Student: The target is a TetR family transcriptional regulator from Actinomycetes, possibly just one domain of it, and the binder is a nanobody.

Target sequence: MRIDAAQRIQKENRVRAAMDRLLRGEIPPGGGCDIKTLAREAGVDRTAFYGNRPCAHLRTEFEQRVQQLQDAGQTPDPKTAQIERLKSEIDKLRNRLNQANSTVEELSDFRTQALARLAAQHEEILRLRATPDPNTNIARLPPTRQKTIGPC

Starting nanobody: QVQLVESGGGLVQTGGSLRLSCAASGRDSDFDLTGWFRQAPGKEREFVSSISRSGSITFYANSVKGRFTISRDNAKNTVYLQMNSLKAEDTAVYYCAANDDFSLYSRRQESYDYWGQGTQVTVSS

Backbone model:
């Protein structure tokens, strides 16, 4: 069976991208900077990294980069790396929550203002209908039909 | 069941040499990472050396670089630690350790799931 060169290149690109993320400390929940997590993040079967299989050279590349980091003394404490990743996630979630809360406040203010305006318009309509007007014979406005608003 | 069996420990004089062996047996004993830790009396277990499945990638503690050499023979499923220029500070129980996954934290004992029972190395002056 032939293997499409474009498909092989796409697979290699996914593996290298995942490798770069893991080596930077971007570790998914439940994972580590290891071959098992590399396979999962790249969407490849782990067995592809062994023997004469297509990704075996990428496993060797990962192992060499690990050795280089350790030889340079640049291996982060796994606990520290996880803490920094979790802190970043907390900040992202906090920002999303703040944005959502701001939206809720804006919609709540709009609802309050809209209800006040509808009440004032209703009272004005009642006032105009109760007031005799000698010149109103020309055109009577039909009663304003308000759309019934409610949960469906 | 996976088993790691160390051998080659013993008594040796300062400046001498020993070769430790770690034979792996059992189902799924093709480990991504195999290595050695040691523990002297009253001290914490410390990393000595490790080697990748292919044998091409090795790691050494700074205290043993240049004196110890790790190697493997995949036909025998055995990892060797050649210890030269031994010092009194090398006296310890040496443990073989292995893992079925290669990780960035290859120097940490928490990265190894399988352990041997240990072999005593004693370096006398």
């Amino acid at each position: 069976m032939r293997i499409d060169a474009a498909q092989r290149i796409q697979k290699e690109n996914r593996v290298r991208a995942a490798m770069d993320r893991l080596l930077r400390g971007e570790i998914p929940p439940g994972g580590g900077c290891d071959i098992k997590t590399l396979a999962r993040e790249a969407g490849v079967d782990r067995t592809a990294f062994y023997g004469n299989r297509p990704c075996a050279h990428l496993r060797t590349e990962f192992e060499q980069r690990v050795q280089q980091l350790q030889d340079a003394g640049q291996t982060p404490d796994p606990k520290t790396a996880q803490i920094e990743r979790l802190k970043s996630e907390i900040d992202k979630l906090r920002n999303r929550l703040n944005q959502a809360n701001s939206t809720v406040e804006e919609l709540s203010d709009f609802r309050t203002q809209a209800l006040a305006r509808l009440a004032a318009q209703h009272e004005e309509i009642l006032r105009l209908r109760a007031t005799p007007d000698p010149n109103t014979n020309i055109a009577r406005l039909p009663p304003t039909r308000q759309k019934t608003i409610g949960p469906c | 069941q996976v088993q790691l069996v160390e051998s080659g420990g013993g008594l040796v004089q300062t400046g001498g040499s020993l070769r430790l062996s770690c034979a792996a047996s059992g189902r799924d004993s093709d480990f991504d990472l195999t290595g050695w830790f040691r523990q002297a009396p009253g001290k914490e277990r410390e990393f000595v050396s490790s080697i990748s499945r292919s044998g091409s990638i090795t790691f050494y503690a700074n205290s043993v670089k240049g004196r110890f050499t790790i190697s493997r023979d995949n036909a025998k499923n055995t990892v060797y630690l050649q210890m030269n220029s031994l010092k009194a500070e090398d006296t310890a129980v040496y443990y073989c350790a292995a893992n079925d996954d290669f990780s960035l934290y290859s120097r940490r004992q928490e990265s190894y799931d399988y352990w041997g029972q240990g072999t005593q190395v004693t370096v006398s002056s």

Where is the site?

Tutor: It spans helical target residues, including Ile35, Lys36, Arg46 and a stretch from Arg59 to Asp71, plus loop residues such as Cys33, Asp34, Tyr50 and Pro76. Numbering runs sequentially along each chain, without an antibody scheme. The structures here are models, so every effect on binding is a prediction rather than a measurement. Each step is compared with the baseline, the best design so far.

Student: What does p.Asp32Pro do in the nanobody's CDR1?

Tutor: It ranks far lower. Asp32 forms a salt bridge with the target's Arg46 and both hydrogen-bonds to and rests against its Tyr50. Proline has no charged or polar side chain and restricts the backbone, and no reliable binding pose emerges.

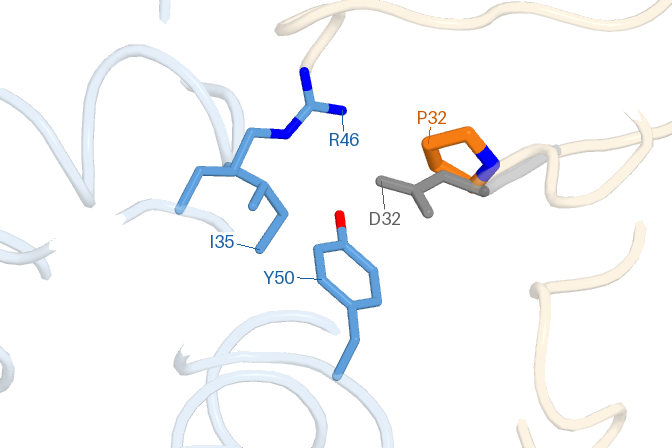
The p.Asp32Pro variant overlaid on the baseline pose near Ile35, Arg46 and Tyr50, with the old side chain gray, the new one orange and target residues blue. Here and below, any dashes link polar atoms that lie close in one sampled model; the description keeps to bonds found in a majority of the models.

Student: And p.Ser106Val, in CDR3?

Tutor: That scores above the baseline and is carried forward. Serine's hydrogen bond to the target's Gln70 gives way to valine packing against the same residue. A small nonpolar surface may be worth more here than a hydrogen bond that competes with water.

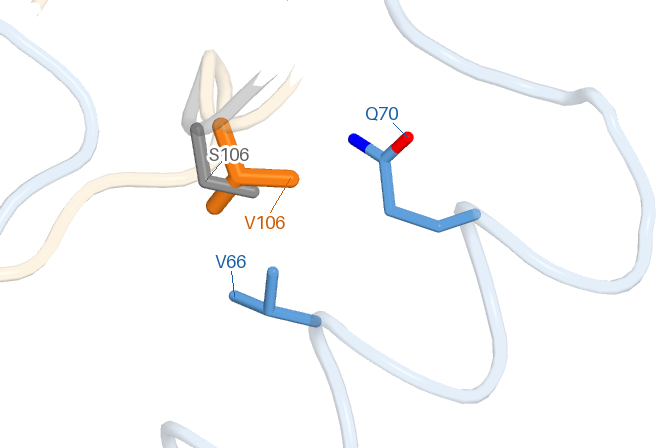
The p.Ser106Val replacement beside target Val66 and Gln70.

Student: How does p.Phe102Thr fare, also in CDR3?

Tutor: Far below the baseline. Phe102 shares a backbone hydrogen bond with the target's Ile35 and lays its ring against Phe62, Glu63 and Val66. The threonine variant has no dependable pose, plausibly because a small polar side chain cannot cover that largely hydrophobic patch.

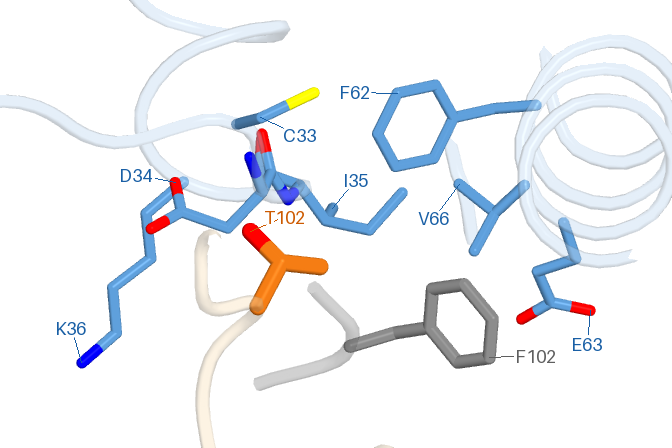
The p.Phe102Thr variant on the baseline pose, with target Ile35, Phe62, Glu63 and Val66.

Student: Next door, what about p.Asp101Trp?

Tutor: The design ranks much lower. Asp101 forms a salt bridge with the target's Arg46 and hydrogen-bonds to the backbone of Ile35 and Lys36, though it lies near the like-charged Asp34. Tryptophan only packs, against Ile35, Lys36, Arg46 and Tyr50, and the pose shifts. The binder's Asp32 loses its bridge to Arg46, and its Asp100 loses a bridge to Lys36 and a backbone hydrogen bond to Arg46. The bulky ring seems to disrupt a whole polar network.

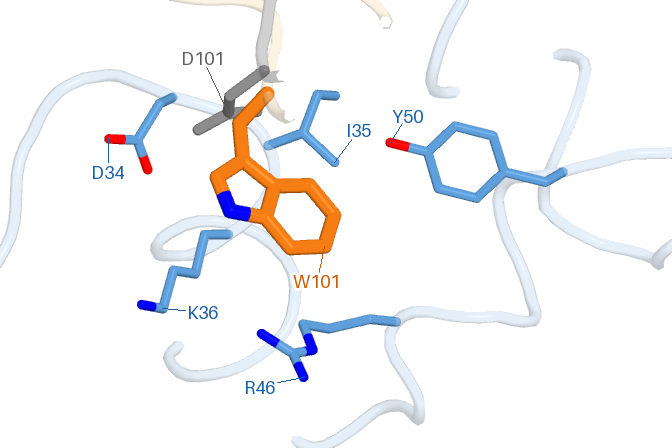
The p.Asp101Trp replacement among target Asp34, Ile35, Lys36, Arg46 and Tyr50.

Student: In CDR2, what comes of p.Ser52Thr?

Tutor: It ranks higher and joins Val106 in the baseline. Serine only grazes the target's Glu63, whereas threonine, with its extra methyl group, packs against it. That snugger fit may outweigh two losses elsewhere: the salt bridge from the binder's Asp100 to Lys36, and the hydrogen bond from its Asp101 to the Ile35 backbone.

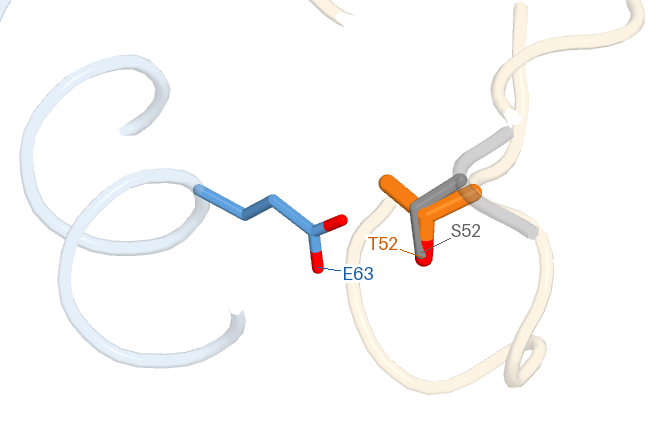
The p.Ser52Thr replacement next to target Glu63.

Student: What happens with p.Tyr105Asn in CDR3?

Tutor: It scores far below the baseline. Tyr105 hydrogen-bonds to the backbone of the target's Cys33 and lies against Cys33 and Pro78. With asparagine, the nanobody takes a different pose, in which this residue meets the target's Leu97. Asparagine can form hydrogen bonds too, but probably lacks the reach and broad face to hold the original arrangement.

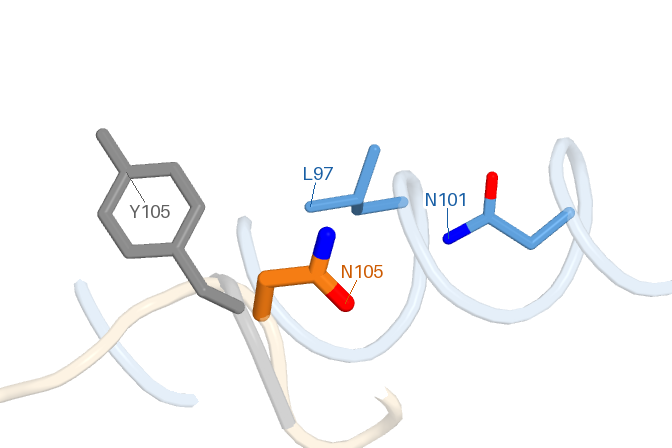
The p.Tyr105Asn replacement near the target's Leu97 and Asn101, with the baseline binder overlaid on the new pose.

Student: Back in CDR1, how about p.Asp32Ser?

Tutor: Much lower in rank, with no trustworthy pose. Serine spares the backbone proline's restriction and could hydrogen-bond to the target's Tyr50, but it has no charge to pair with Arg46. That points to the carboxylate as the likely requirement.

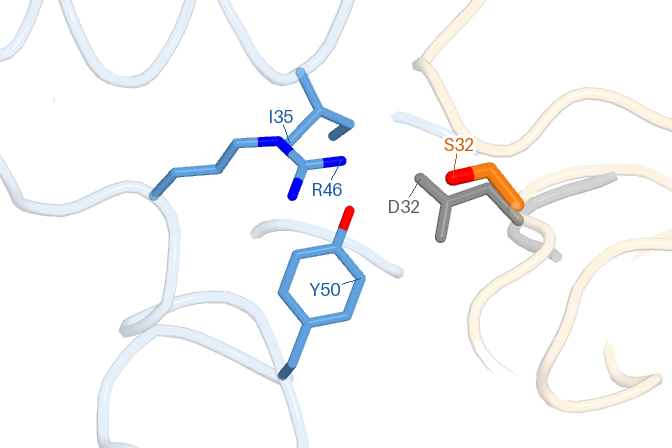
The p.Asp32Ser variant on the baseline pose, with target Ile35, Arg46 and Tyr50.

Student: Where does p.Ser54Asp land, in CDR2?

Tutor: About level with the baseline, so it is not kept. Ser54 has no consistent contact with the target. Aspartate brings a negative charge near the target's Glu63 without an evident penalty, perhaps because water screens charges at the rim of the interface.

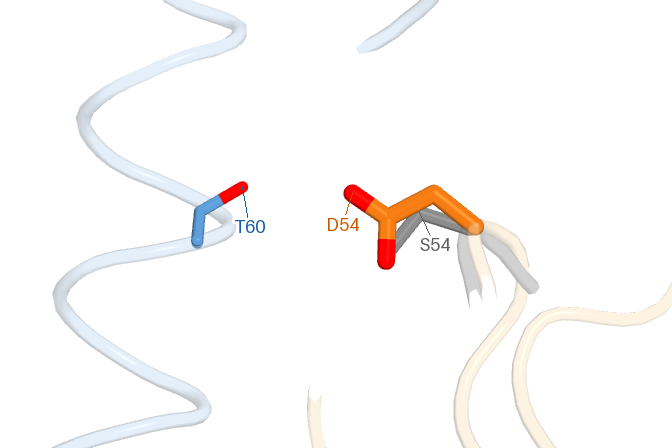
The p.Ser54Asp replacement shown with target Thr60.

Student: And p.Tyr105Leu?

Tutor: This ranks far lower, and the models settle on no convincing pose. Leucine is hydrophobic, but it has neither tyrosine's flat ring for the target's Cys33 and Pro78 nor its hydroxyl for the Cys33 backbone. Together with asparagine, it suggests that neither polarity nor hydrophobicity alone is enough.

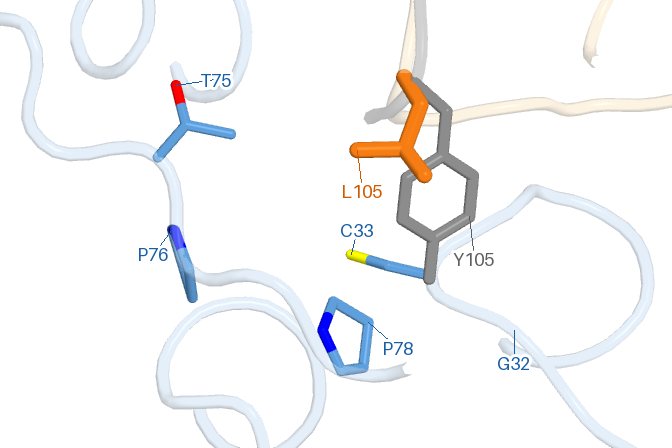
The p.Tyr105Leu variant on the baseline pose, with target Gly32, Cys33, Thr75, Pro76 and Pro78.

Student: What is the result of p.Phe102Tyr?

Tutor: It scores far below the baseline, again without a reliable pose. The ring that meets the target's Phe62, Glu63 and Val66 is retained, and only a hydroxyl is added. There may be no room for that group, or no partner to compensate for burying it.

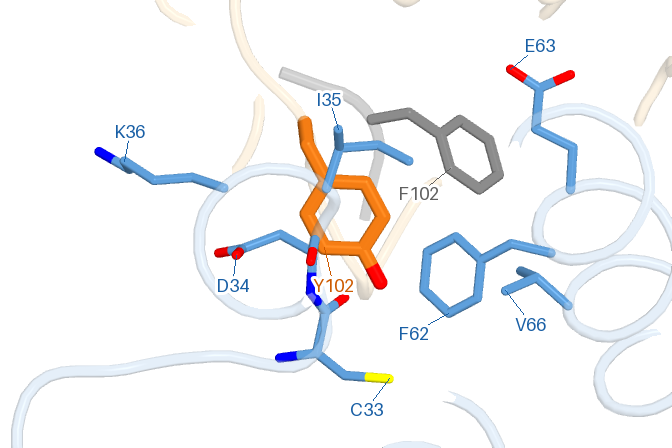
The p.Phe102Tyr variant on the baseline pose, with target Ile35, Phe62, Glu63 and Val66.

Student: How does p.Val106Phe compare?

Tutor: It ranks lower, so valine stays. Phenylalanine keeps the packing on the target's Gln70 and adds Val66, while the binder's Asp101, Tyr105 and Arg108 pick up contacts with Ile35, Gly32 and Lys79, respectively. However, the binder's Lys65 loses a salt bridge to Asp71, and its Leu104 loses a backbone hydrogen bond to Gln70. The larger ring may nudge its surroundings out of place, so extra contact need not mean a better fit.

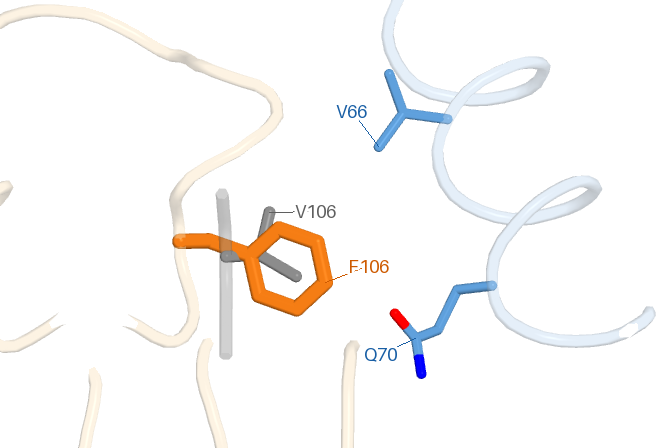
The p.Val106Phe replacement beside target Val66 and Gln70.

Student: What about p.Ile57Leu in CDR2?

Tutor: The variant ranks much lower and has no dependable pose. Ile57 sits against the target's Glu63, Gln64 and Gln67 along a helix. Leucine is the same size but branches farther from the backbone, so shape may matter, though the contacts don't explain so large a drop.

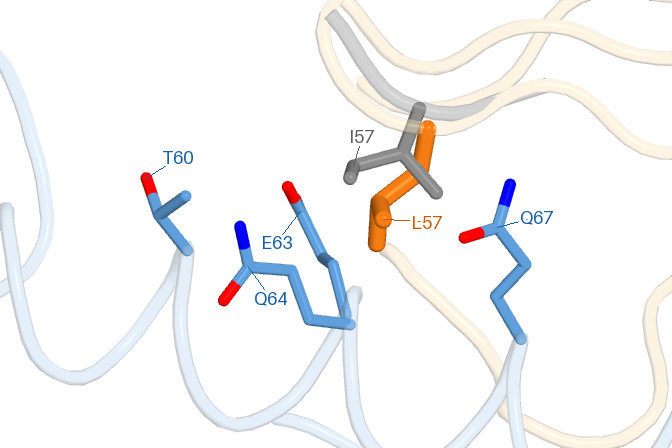
The p.Ile57Leu variant on the baseline pose, with target Thr60, Glu63, Gln64 and Gln67.

Student: And p.Phe102Asn?

Tutor: Far below the baseline, with the nanobody's placement left uncertain. A small polar amide is presumably a poor substitute for a ring against the target's Phe62 and Val66, much as threonine is.

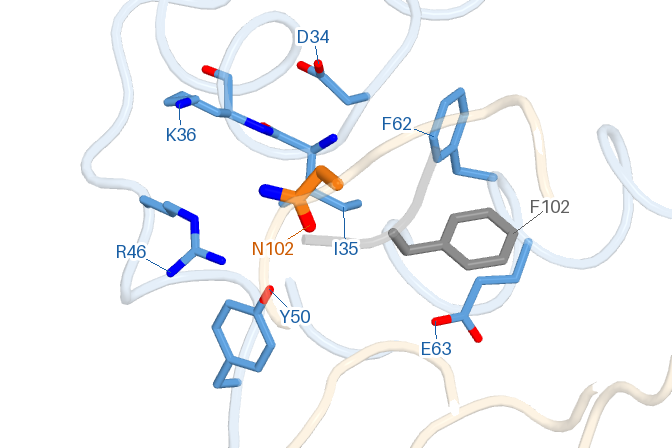
The p.Phe102Asn variant on the baseline pose, with target Ile35, Arg46, Phe62 and Glu63.

Student: What does p.Asp101Asn do?

Tutor: It scores above the baseline and is adopted alongside Thr52 and Val106. The salt bridge to the target's Arg46 goes, but so does the like-charge encounter with Asp34, which becomes a hydrogen bond. Asparagine keeps the contacts with Lys36, packs against Asp34 and regains the hydrogen bond to the Ile35 backbone. Unlike tryptophan, it preserves aspartate's size, so it probably relieves repulsion without crowding the network. Arg46 also still has the binder's Asp32 as a partner.

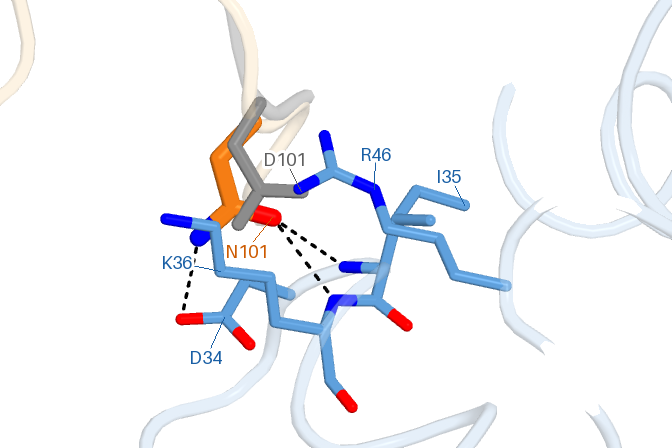
The p.Asp101Asn replacement among target Asp34, Ile35, Lys36 and Arg46.

Student: How does p.Ser56Gln turn out, in CDR2?

Tutor: The ranking is essentially unchanged, and the baseline keeps serine. Both side chains merely brush the target's Thr60, so glutamine's extra length appears to find nothing useful.

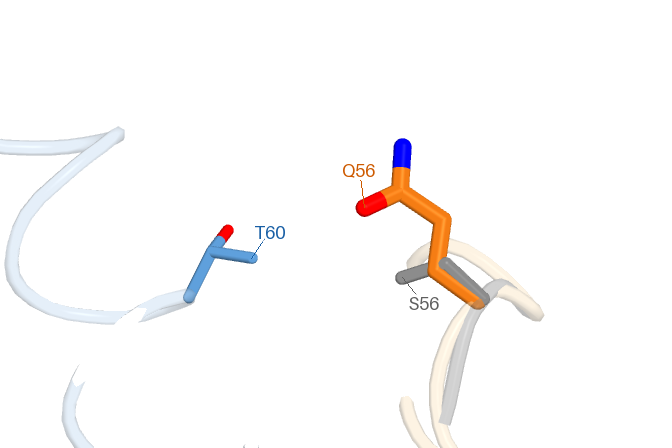
The p.Ser56Gln replacement near target Thr60.

Student: And p.Arg107Ala, in CDR3?

Tutor: It scores about the same and is not carried forward. Arginine hydrogen-bonds to the target's Gln70, which alanine hardly reaches. The binder's Leu104 also loses its backbone hydrogen bond to Gln70, while its Tyr105 gains contact with Thr75. Either those bonds contribute little or the new packing offsets them.

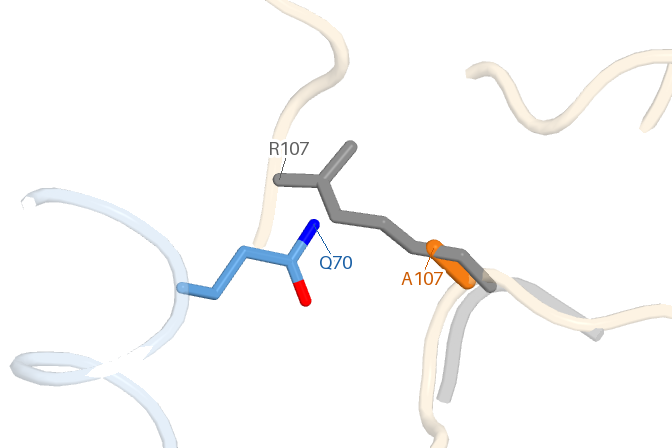
The p.Arg107Ala replacement beside target Gln70.

Student: What comes of p.Phe102Val?

Tutor: It ranks far lower. Valine retains the backbone hydrogen bond with the target's Ile35 and the packing on Glu63, but it no longer reaches Phe62 or Val66. The binder's Tyr105 gains contact with Thr75, evidently too little to compensate. Considering all the replacements at 102, the patch seems to need a side chain both large and nonpolar.

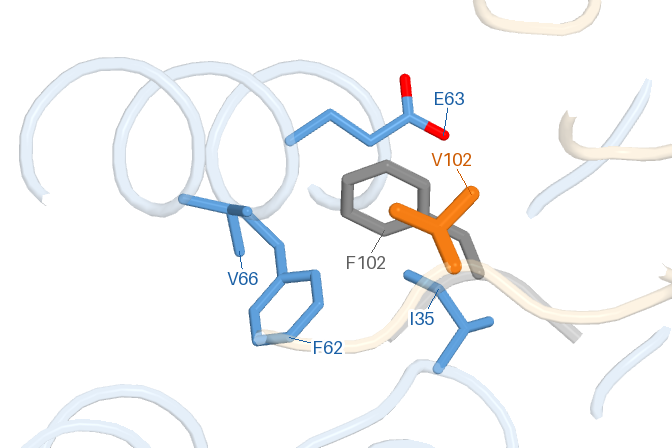
The p.Phe102Val replacement with target Ile35, Phe62, Glu63 and Val66.

Student: How about p.Asp32Gly?

Tutor: Far below the baseline, and no credible pose is found. Glycine leaves no side chain for the target's Arg46 or Tyr50. Rigid proline, polar serine and flexible glycine all fare alike, which suggests the missing carboxylate is the common cause.

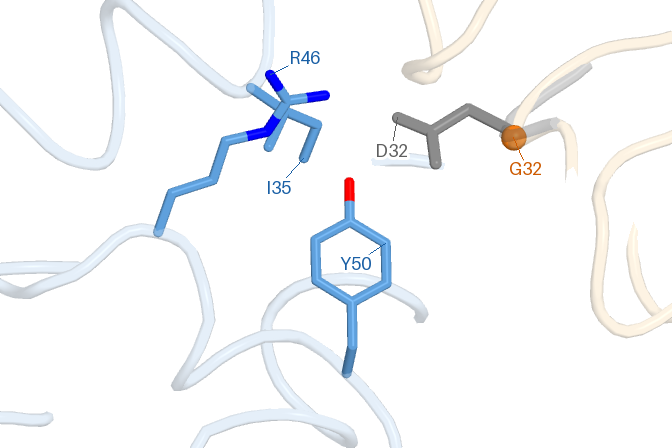
The p.Asp32Gly variant on the baseline pose, with target Ile35, Arg46 and Tyr50.

Student: Which design is best overall?

Tutor: The one carrying p.Ser52Thr + p.Asp101Asn + p.Ser106Val. It ranks far higher than the starting nanobody, and its interface is predicted with confidence.

Final sequence: QVQLVESGGGLVQTGGSLRLSCAASGRDSDFDLTGWFRQAPGKEREFVSSITRSGSITFYANSVKGRFTISRDNAKNTVYLQMNSLKAEDTAVYYCAANDNFSLYVRRQESYDYWGQGTQVTVSS

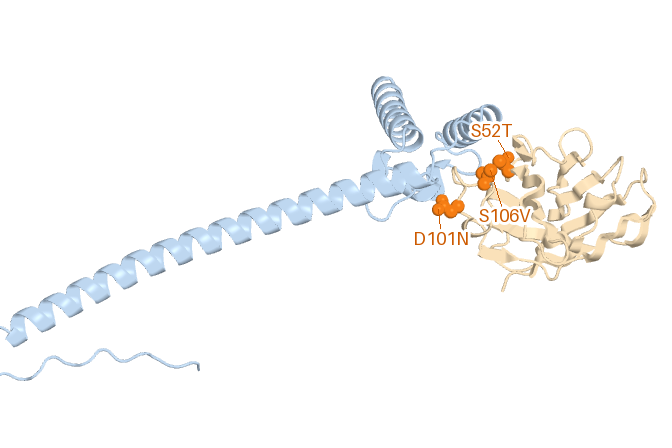
The whole final complex, with the target pale blue, the binder pale orange and side chains that differ from the start as orange spheres.

Student: So what does this target want from a binder?

Tutor: The predictions favor an aspartate at binder position 32, facing the target's Arg46 and Tyr50, and a phenylalanine at 102, covering Phe62, Glu63 and Val66. They favor isoleucine at 57 along the helix, and tyrosine at 105, although that residue is not among the final model's steady contacts. Backbone hydrogen bonds from binder residues 102 and 104 to the target's Ile35 and Cys33 also hold CDR3 in the modeled site.

Around that core, the preferred changes are modest: threonine at 52 against the target's Glu63, a small neutral amide at 101 beside Asp34, and valine at 106 against Gln70. Binder positions 54, 56 and 107 tolerate the replacements tried, without benefit.

The predictions argue against removing the charge at 32, shrinking or hydroxylating the ring at 102, losing the ring at 105, moving the branch at 57, or putting a bulky aromatic at 101 or 106.